# Fitting an antibody to the mixed polar and hydrophobic surface of EutP

This site on EutP, an ethanolamine utilization protein from Lactobacillaceae, sets charged helical residues beside a strand and several exposed hydrophobic side chains. An antibody must cover the greasy parts without burying charges that have no partner.

The target sequence: MRKAMFVGAHNSGKTTLIQRLHHQKIQSSETQSIEFCDDMIDTPGEYTENRHFYTPLITTSVNAKIIAVIQSATDNRPIFPPGFVTMFQPQAIGIINKIDIATPAEIDYAVGQLREAGIQQIFKVSALTGEAIPMLNDYFAK

The starting antibody Fv: VH: QVQLVQSGAEVKKPGASVKVSCKASGYTFTTYVMNWVRQAPGQGLEWIGWIYPKSGTTKYNEKFKGRVTMTRDTSISTAYMELSRLRSDDTAVYYCATERPSSPQSLEYWGQGTLVTVSS VL: DIQMTQSPSSLSASVGDRVTITCKASQNIYDFLAWFQQKPGKAPKALIYSATSLQSGVPSRFSGSGSGTDFTLTISSLQPEDFATYYCQQNFEGPPTFGQGTKLEIK

Structure prediction before any mutation:
Amino acid sequence: MRKAMFVGAHNSGKTTLIQRLHHQKIQSSETQSIEFCDDMIDTPGEYTENRHFYTPLITTSVNAKIIAVIQSATDNRPIFPPGFVTMFQPQAIGIINKIDIATPAEIDYAVGQLREAGIQQIFKVSALTGEAIPMLNDYFAK
Amino acid sequence: QVQLVQSGAEVKKPGASVKVSCKASGYTFTTYVMNWVRQAPGQGLEWIGWIYPKSGTTKYNEKFKGRVTMTRDTSISTAYMELSRLRSDDTAVYYCATERPSSPQSLEYWGQGTLVTVSS
Amino acid sequence: DIQMTQSPSSLSASVGDRVTITCKASQNIYDFLAWFQQKPGKAPKALIYSATSLQSGVPSRFSGSGSGTDFTLTISSLQPEDFATYYCQQNFEGPPTFGQGTKLEIK
Repeated sequence: MRKAMFVGAHNSGKTTLIQRLHHQKIQSSETQSIEFCDDMIDTPGEYTENRHFYTPLITTSVNAKIIAVIQSATDNRPIFPPGFVTMFQPQAIGIINKIDIATPAEIDYAVGQLREAGIQQIFKVSALTGEAIPMLNDYFAK
Repeated sequence: QVQLVQSGAEVKKPGASVKVSCKASGYTFTTYVMNWVRQAPGQGLEWIGWIYPKSGTTKYNEKFKGRVTMTRDTSISTAYMELSRLRSDDTAVYYCATERPSSPQSLEYWGQGTLVTVSS
Repeated sequence: DIQMTQSPSSLSASVGDRVTITCKASQNIYDFLAWFQQKPGKAPKALIYSATSLQSGVPSRFSGSGSGTDFTLTISSLQPEDFATYYCQQNFEGPPTFGQGTKLEIK
């Protein structure tokens, strides 16, 4: 069973975050950083393509302990529908990325988006600076 | 200045329902999560659930699932908590408290509390 | 559910004393801990968030320390208005839960 399935928009910093989590843990093949995609599922296209694309997401999610929903603190788009995480059996967490460049109001908005999606537990990180990445790594290792 | 003003005290019989209101002012009601917490006489604090007023999305403590409903009316910046099938051990002061999302993990502003007494 | 256990349950102290109150979580909650003050007949008042960060408007004699499972609230020089009940709260996982409270009384 995988540690987590990662979901988020392309510009959320999801790829960078996954690389930071894996590079801090494993230092073997640098040319295969993108192979962390084995633990990741891209959310294709507009978040309004709900029925056709949600079934593979639900099916894949049973192979993960945690659903990690990634939101950029600086992204003001309505990415996730209300109650998005209720379709998954595993526990869902939220990760707000890019907090190093976000205002308090932008962080408020991002938290609200994750709450609307049904998420209780929210981590605030910066994949770029490494803020709170050690804590997130420790959380996933348990 | 942030202010949360709750409805007045209520006396109920077992089996009845109660609906407590919480009117917010001094901030943008739709963007802050509203929590409900209760305190039985001489006891500690117990979280009931929250509502996100923008969407109406709720999360309930499993202890209360099936008996609690949280709603809101964004036109009057008011949140509601309804508890049904009341028992004597539901006697408590019920608080609304706002969670400021950017100040993580703290209930920063609280209503004055609403005493609900359940007695035969 | 994560259980929060406070020590002591009650404490008697004099104005000017240094007071410490502890809170233990049943599992690692990292720094996802808040402290509240409550006076009789009043709503709780937020003091500390994220284990160590002082809430705006709270006097600097209050401080929080700890991480993981063991946390401490310290009042460096007790004032008459500090006699109250104090609660810790976790909001890391599951339903947010509170400690049973610590009543701080005048000696």

All structures and outcomes here were computed, and none was measured. Residues are numbered sequentially along each chain, without an antibody numbering scheme. Each variant was made from, and compared with, the best design so far, called the template.

## 1. Heavy-chain T57->E and light-chain E93->Q

Heavy-chain T57 lay against target E116, and light-chain E93 formed a salt bridge with target K142. Mutating both was predicted to be very harmful, and no reliable pose emerged. Placing one acid beside another may have cost as much as neutralizing the bridge, but the effects cannot be separated.

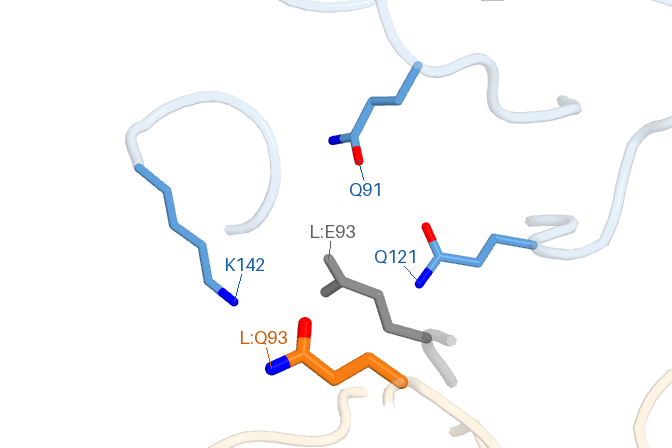
Light-chain E93->Q with target Q121 and K142, showing the old side chain in gray, the new one in orange and target residues in blue. Dashes in these pictures mark polar contacts in a single prediction; a bond that most other predictions lack is treated as absent in the text.

## 2. Light-chain F32->L and E93->I

F32, in CDR-L1, rested on target F123, while E93 paired with target K142. The variant underperformed badly in silico and could not be placed with confidence. It gave up an aromatic pairing and a charge pair, either of which might account for the loss.

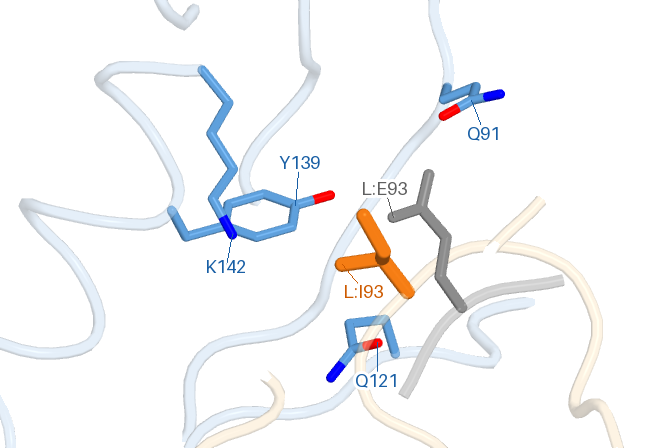
Light-chain E93->I with target Q121, Y139 and K142.

## 3. Light-chain F92->Y

F92, in CDR-L3, packed against target Q121 and Y139, and its backbone hydrogen-bonded to Q121. Adding a hydroxyl was strongly disfavored by the calculation, leaving the pose uncertain. Perhaps this spot lacked room or a partner for a polar tip.

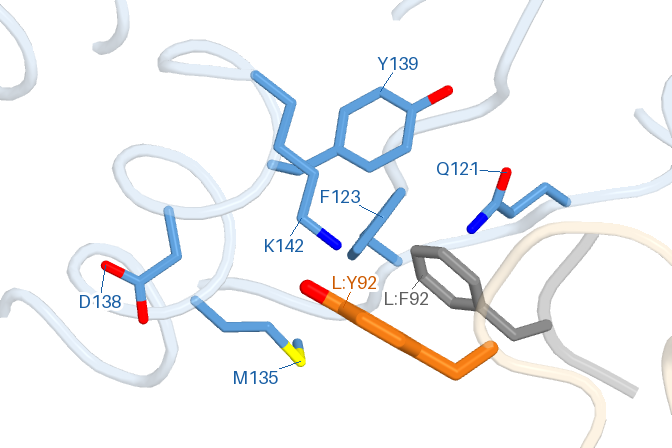
Light-chain F92->Y with target Q121, F123 and Y139.

## 4. Heavy-chain Y32->M and V33->L

In CDR-H1, Y32 grazed target D108 and V33 lay against target R115. The pair was predicted to be damaging and gave no dependable pose. Leucine may have crowded the arginine, although the lost tyrosine ring could also have mattered.

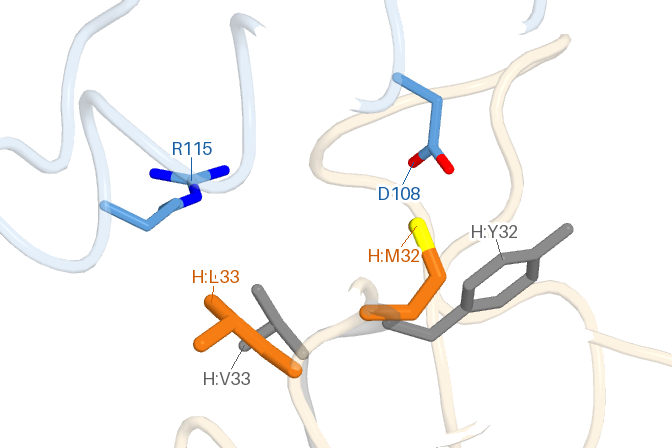
Heavy-chain Y32->M and V33->L with target D108 and R115.

## 5. Light-chain Y30->K

Y30, in CDR-L1, spread across the helical target residues M135, D138 and Y139. With lysine there, the design fell far below the template in silico and had no settled pose. A possible charge pair with D138 seemingly could not replace a broad ring.

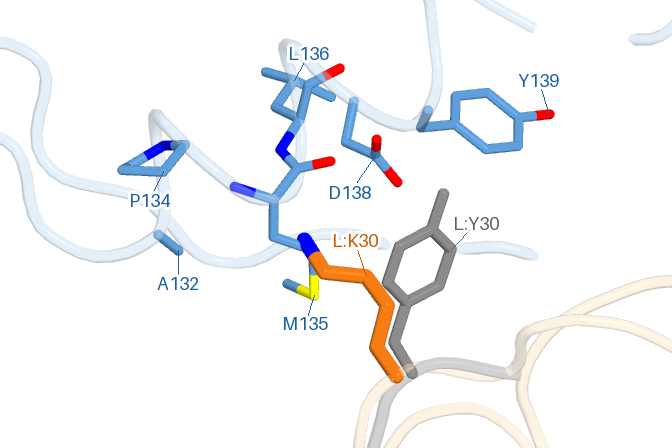
Light-chain Y30->K, laid onto the template's pose, with target M135, D138 and Y139.

## 6. Heavy-chain Y52->M and S55->P

In CDR-H2, Y52 covered target G112 and E116, and S55 also touched E116. The calculation heavily disfavored this combination and found no convincing pose. Glycine leaves a flat patch on a helix that probably suits a ring, and proline may also have distorted the antibody loop.

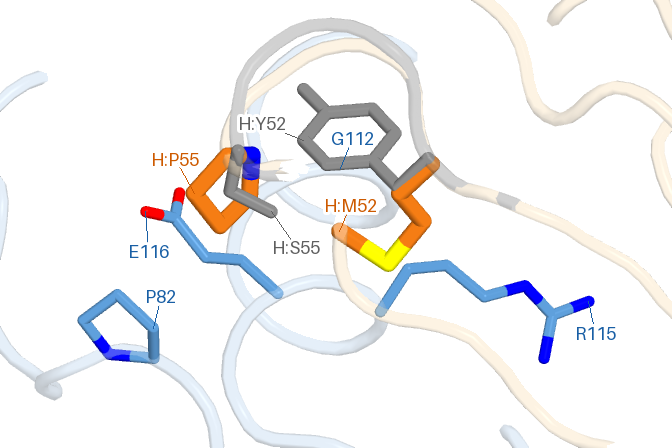
Heavy-chain Y52->M and S55->P, laid onto the template's pose, with target G112 and E116.

## 7. Heavy-chain S102->K and light-chain E93->L

S102, in CDR-H3, touched target P104 and made a backbone hydrogen bond to target D108, while light-chain E93 bridged to target K142. The result was predicted to be severely damaging, with no trustworthy pose. The long lysine may have fitted poorly, but the accompanying loss of E93 clouds that inference.

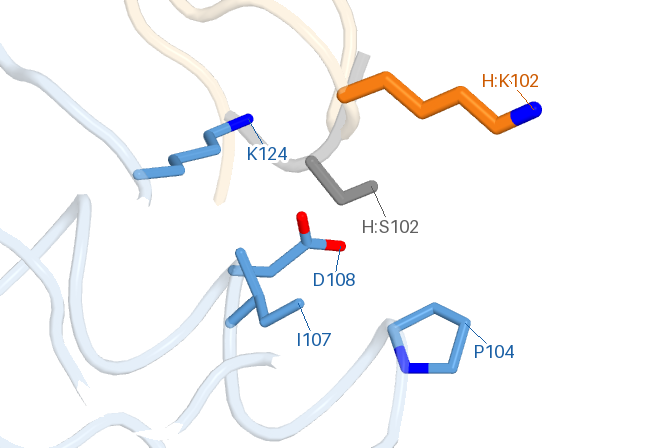
Heavy-chain S102->K with target P104, D108 and K124.

## 8. Heavy-chain Y52->K and light-chain F92->V

Heavy-chain Y52 sat over target G112 and E116, and light-chain F92 against target Q121 and Y139. This variant underperformed by a wide margin in silico, and its pose was unresolved. Removing a ring from each chain probably sacrificed too much packing.

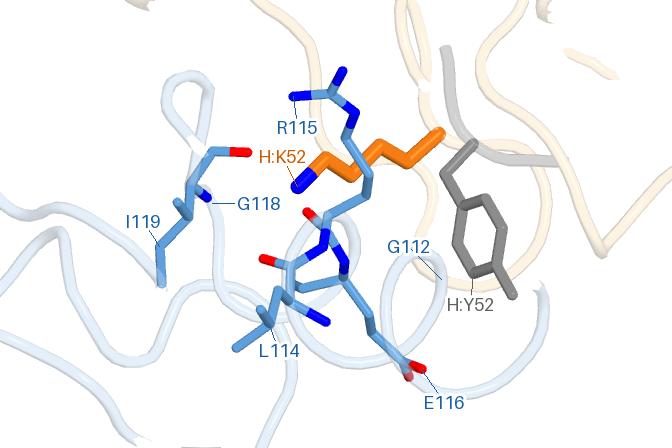
Heavy-chain Y52->K, laid onto the template's pose, with target G112, R115 and E116.

## 9. Heavy-chain P104->S and light-chain P96->W

Heavy-chain P104, in CDR-H3, leaned on target K124, and light-chain P96, in CDR-L3, only brushed target Q120. Replacing both prolines was predicted to be highly advantageous, and this variant became the template. W96 packed against Q120, while S104 barely reached K124 and light-chain F32 lost its contact with target F123. The indole plausibly filled an underused space, though serine may have helped by freeing CDR-H3.

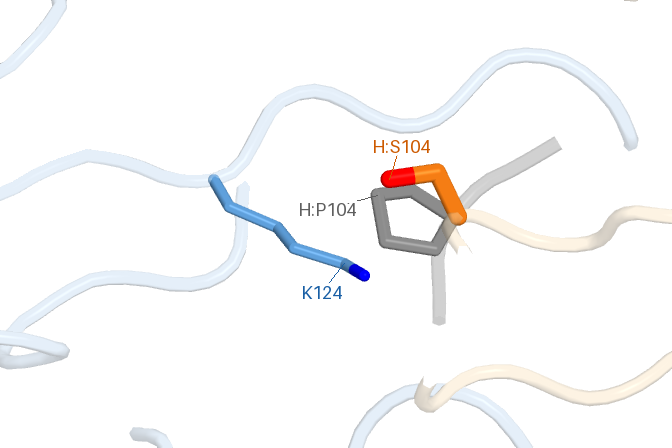
Heavy-chain P104->S with target K124.

## 10. Light-chain W96->E

The newly installed W96 lay against target Q120. Glutamate in its place was predicted to be very harmful, and the pose became unreliable. Even with target R115 nearby, this position appeared to need broad packing more than negative charge.

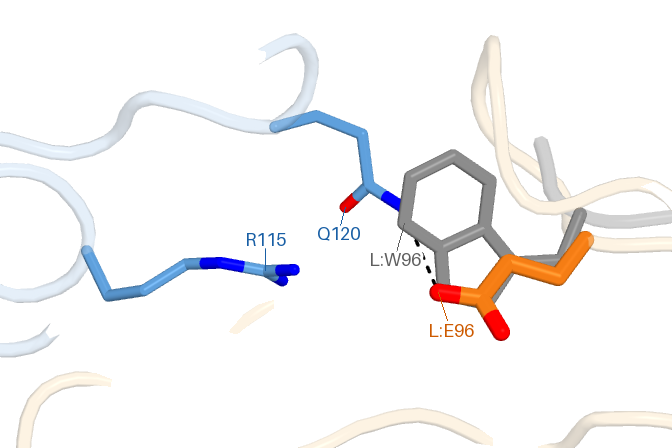
Light-chain W96->E with target R115 and Q120.

## 11. Heavy-chain S55->T and Q105->R

In the template, S55 touched target E116, and Q105, in CDR-H3, touched target V111. The double mutation was disfavored by the calculation. The antibody adopted a different pose, in which T55 had no steady contact and R105 formed a salt bridge with target E106 and a hydrogen bond to the backbone of target I101. These new bonds apparently did not compensate for disturbing the earlier fit.

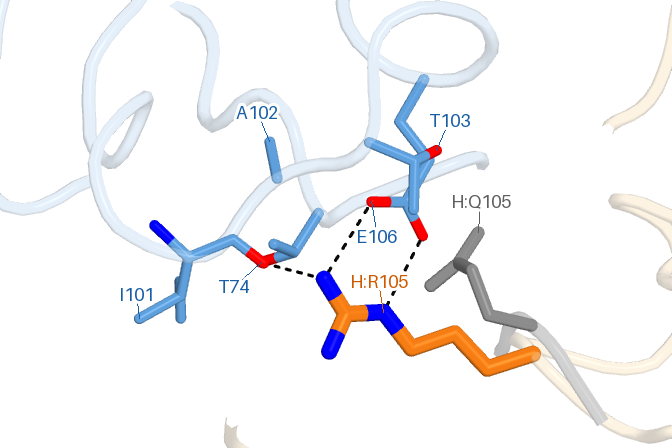
Heavy-chain Q105->R, with the template laid onto the new pose, near target I101 and E106.

## 12. Heavy-chain T57->V

T57, in CDR-H2, now packed against target E116 and hydrogen-bonded to its backbone. Valine outperformed it in silico and was carried forward. V57 rested instead on P82, in a target loop. With a similar shape but no hydroxyl, valine likely gained more from this nonpolar contact than the hydrogen bond had offered.

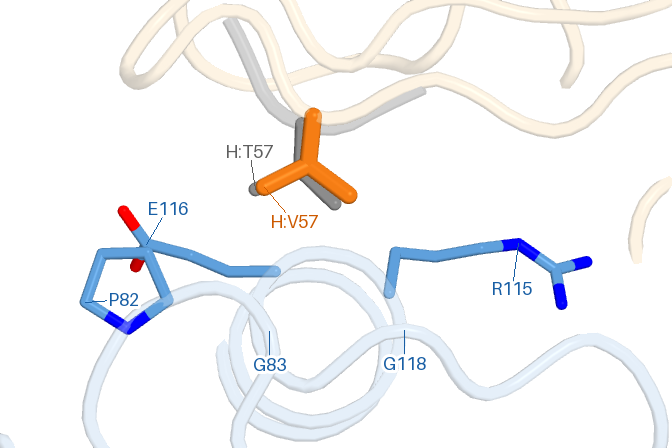
Heavy-chain T57->V with target P82 and E116.

## 13. Heavy-chain V33->A and E108->G

V33 lay against target R115, whereas heavy-chain E108, in CDR-H3, had no stable target contact. Together the mutations were predicted to be helpful, and both joined the template. A33 still touched R115, and G108 made no steady contact. Heavy-chain Y52 and light-chain W96 now also packed on R115, and light-chain F32 regained target F123. Alanine may have let the rings close around the arginine, although an indirect contribution from glycine cannot be excluded.

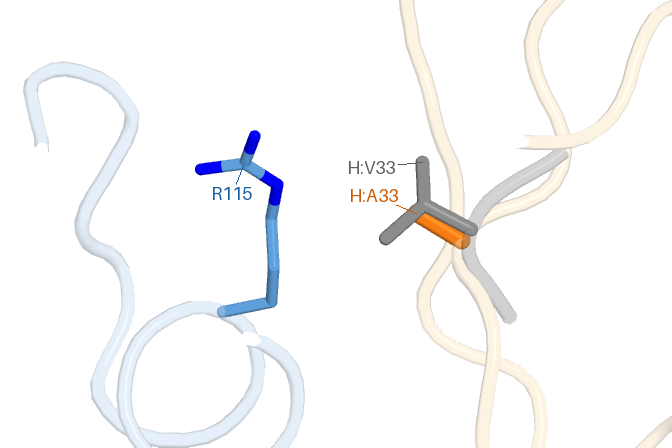
Heavy-chain V33->A with target R115.

## 14. Heavy-chain S104->H

S104 by now rested on target V111. Histidine was predicted to be tolerated, with essentially no change, so the template kept serine. H104 only skimmed target K124, suggesting that this side chain carried little of the interface.

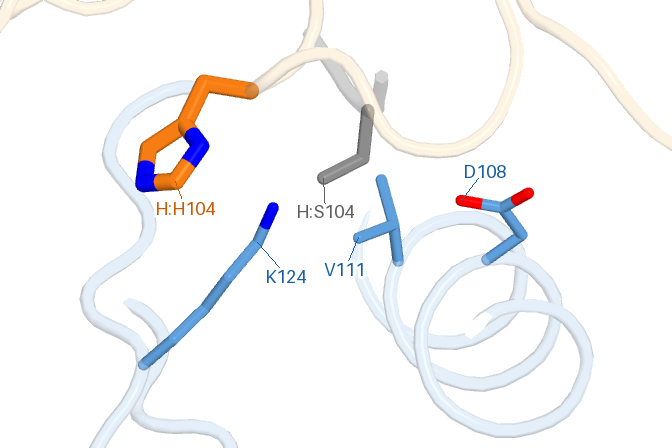
Heavy-chain S104->H with target D108, V111 and K124.

## 15. Heavy-chain Y52->R

Y52 covered target G112, R115 and E116. The calculation strongly disfavored arginine here. R52 touched the same residues and added a salt bridge to E116, but heavy-chain S55 lost its contact with that glutamate. As the methionine and lysine variants had hinted, the flat ring seemed hard to replace, and a positive charge beside R115 may have added to the cost.

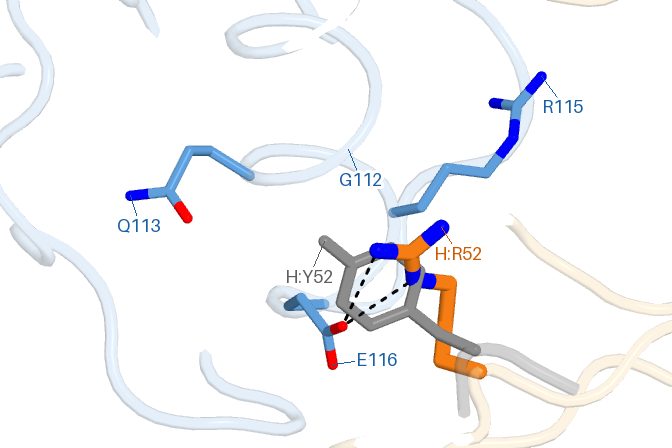
Heavy-chain Y52->R with target G112, R115 and E116.

## 16. Light-chain F92->L

F92 packed against target Q121, F123 and Y139, retaining its backbone hydrogen bond to Q121. Leucine was predicted to be harmless but no better, and the template stayed unchanged. L92 kept only the F123 contact, so the contacts do not explain the even result. A sizeable, wholly nonpolar side chain may suffice, which would fit the earlier tyrosine and valine variants.

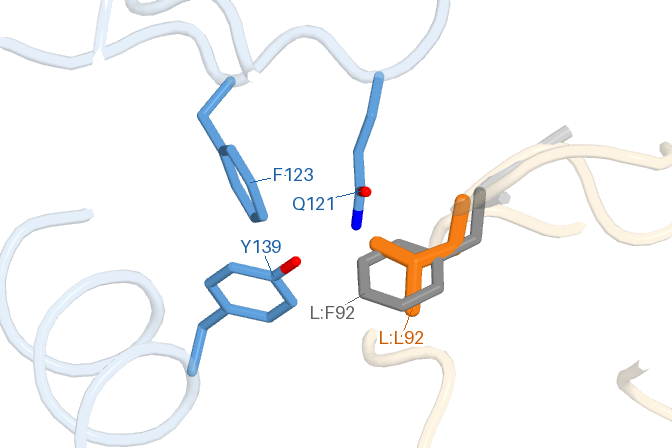
Light-chain F92->L with target Q121, F123 and Y139.

## The resulting design

The best design was variant 13, carrying heavy-chain V33->A, T57->V, P104->S and E108->G with light-chain P96->W. It far outperformed the starting antibody in silico, and its interface was predicted with confidence.

Its sequence: VH: QVQLVQSGAEVKKPGASVKVSCKASGYTFTTYAMNWVRQAPGQGLEWIGWIYPKSGVTKYNEKFKGRVTMTRDTSISTAYMELSRLRSDDTAVYYCATERPSSSQSLGYWGQGTLVTVSS VL: DIQMTQSPSSLSASVGDRVTITCKASQNIYDFLAWFQQKPGKAPKALIYSATSLQSGVPSRFSGSGSGTDFTLTISSLQPEDFATYYCQQNFEGPWTFGQGTKLEIK

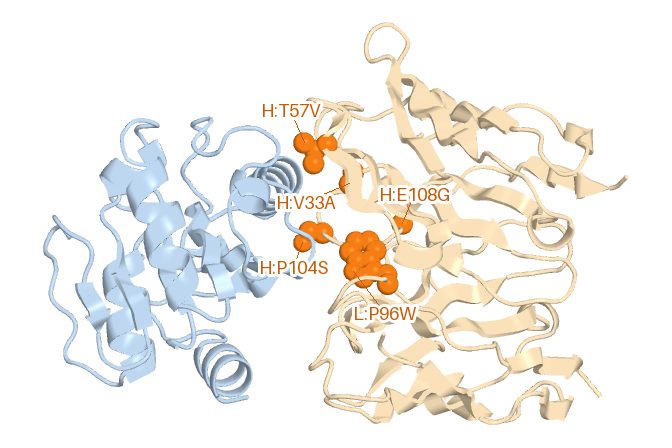
The whole final complex, with the target pale blue, the antibody pale orange and side chains that differ from the start as orange spheres.

## What EutP wants from a binder

The predictions favored enclosing target R115 with aromatic rings, namely heavy-chain W50 and Y52 and light-chain W96, while heavy-chain E99 supplied the countercharge. W50 and W96 also covered target Q120, along with heavy-chain W47. The best model kept heavy-chain position 33 small, placed a nonpolar V57 on target P82, and used heavy-chain S55 to hydrogen-bond with target E116.

On the light chain, the calculations favored Y30 across target M135, D138 and Y139, and either phenylalanine or leucine at position 92 beside target F123. The case for light-chain E93 was less clear: it was only replaced alongside other mutations, and its salt bridge was absent from the final model.

Above all, the predictions argued against trading the rings at heavy-chain 52 or light-chain 30 and 96 for charged side chains, even with an opposite charge nearby, and against adding a hydroxyl to light-chain F92.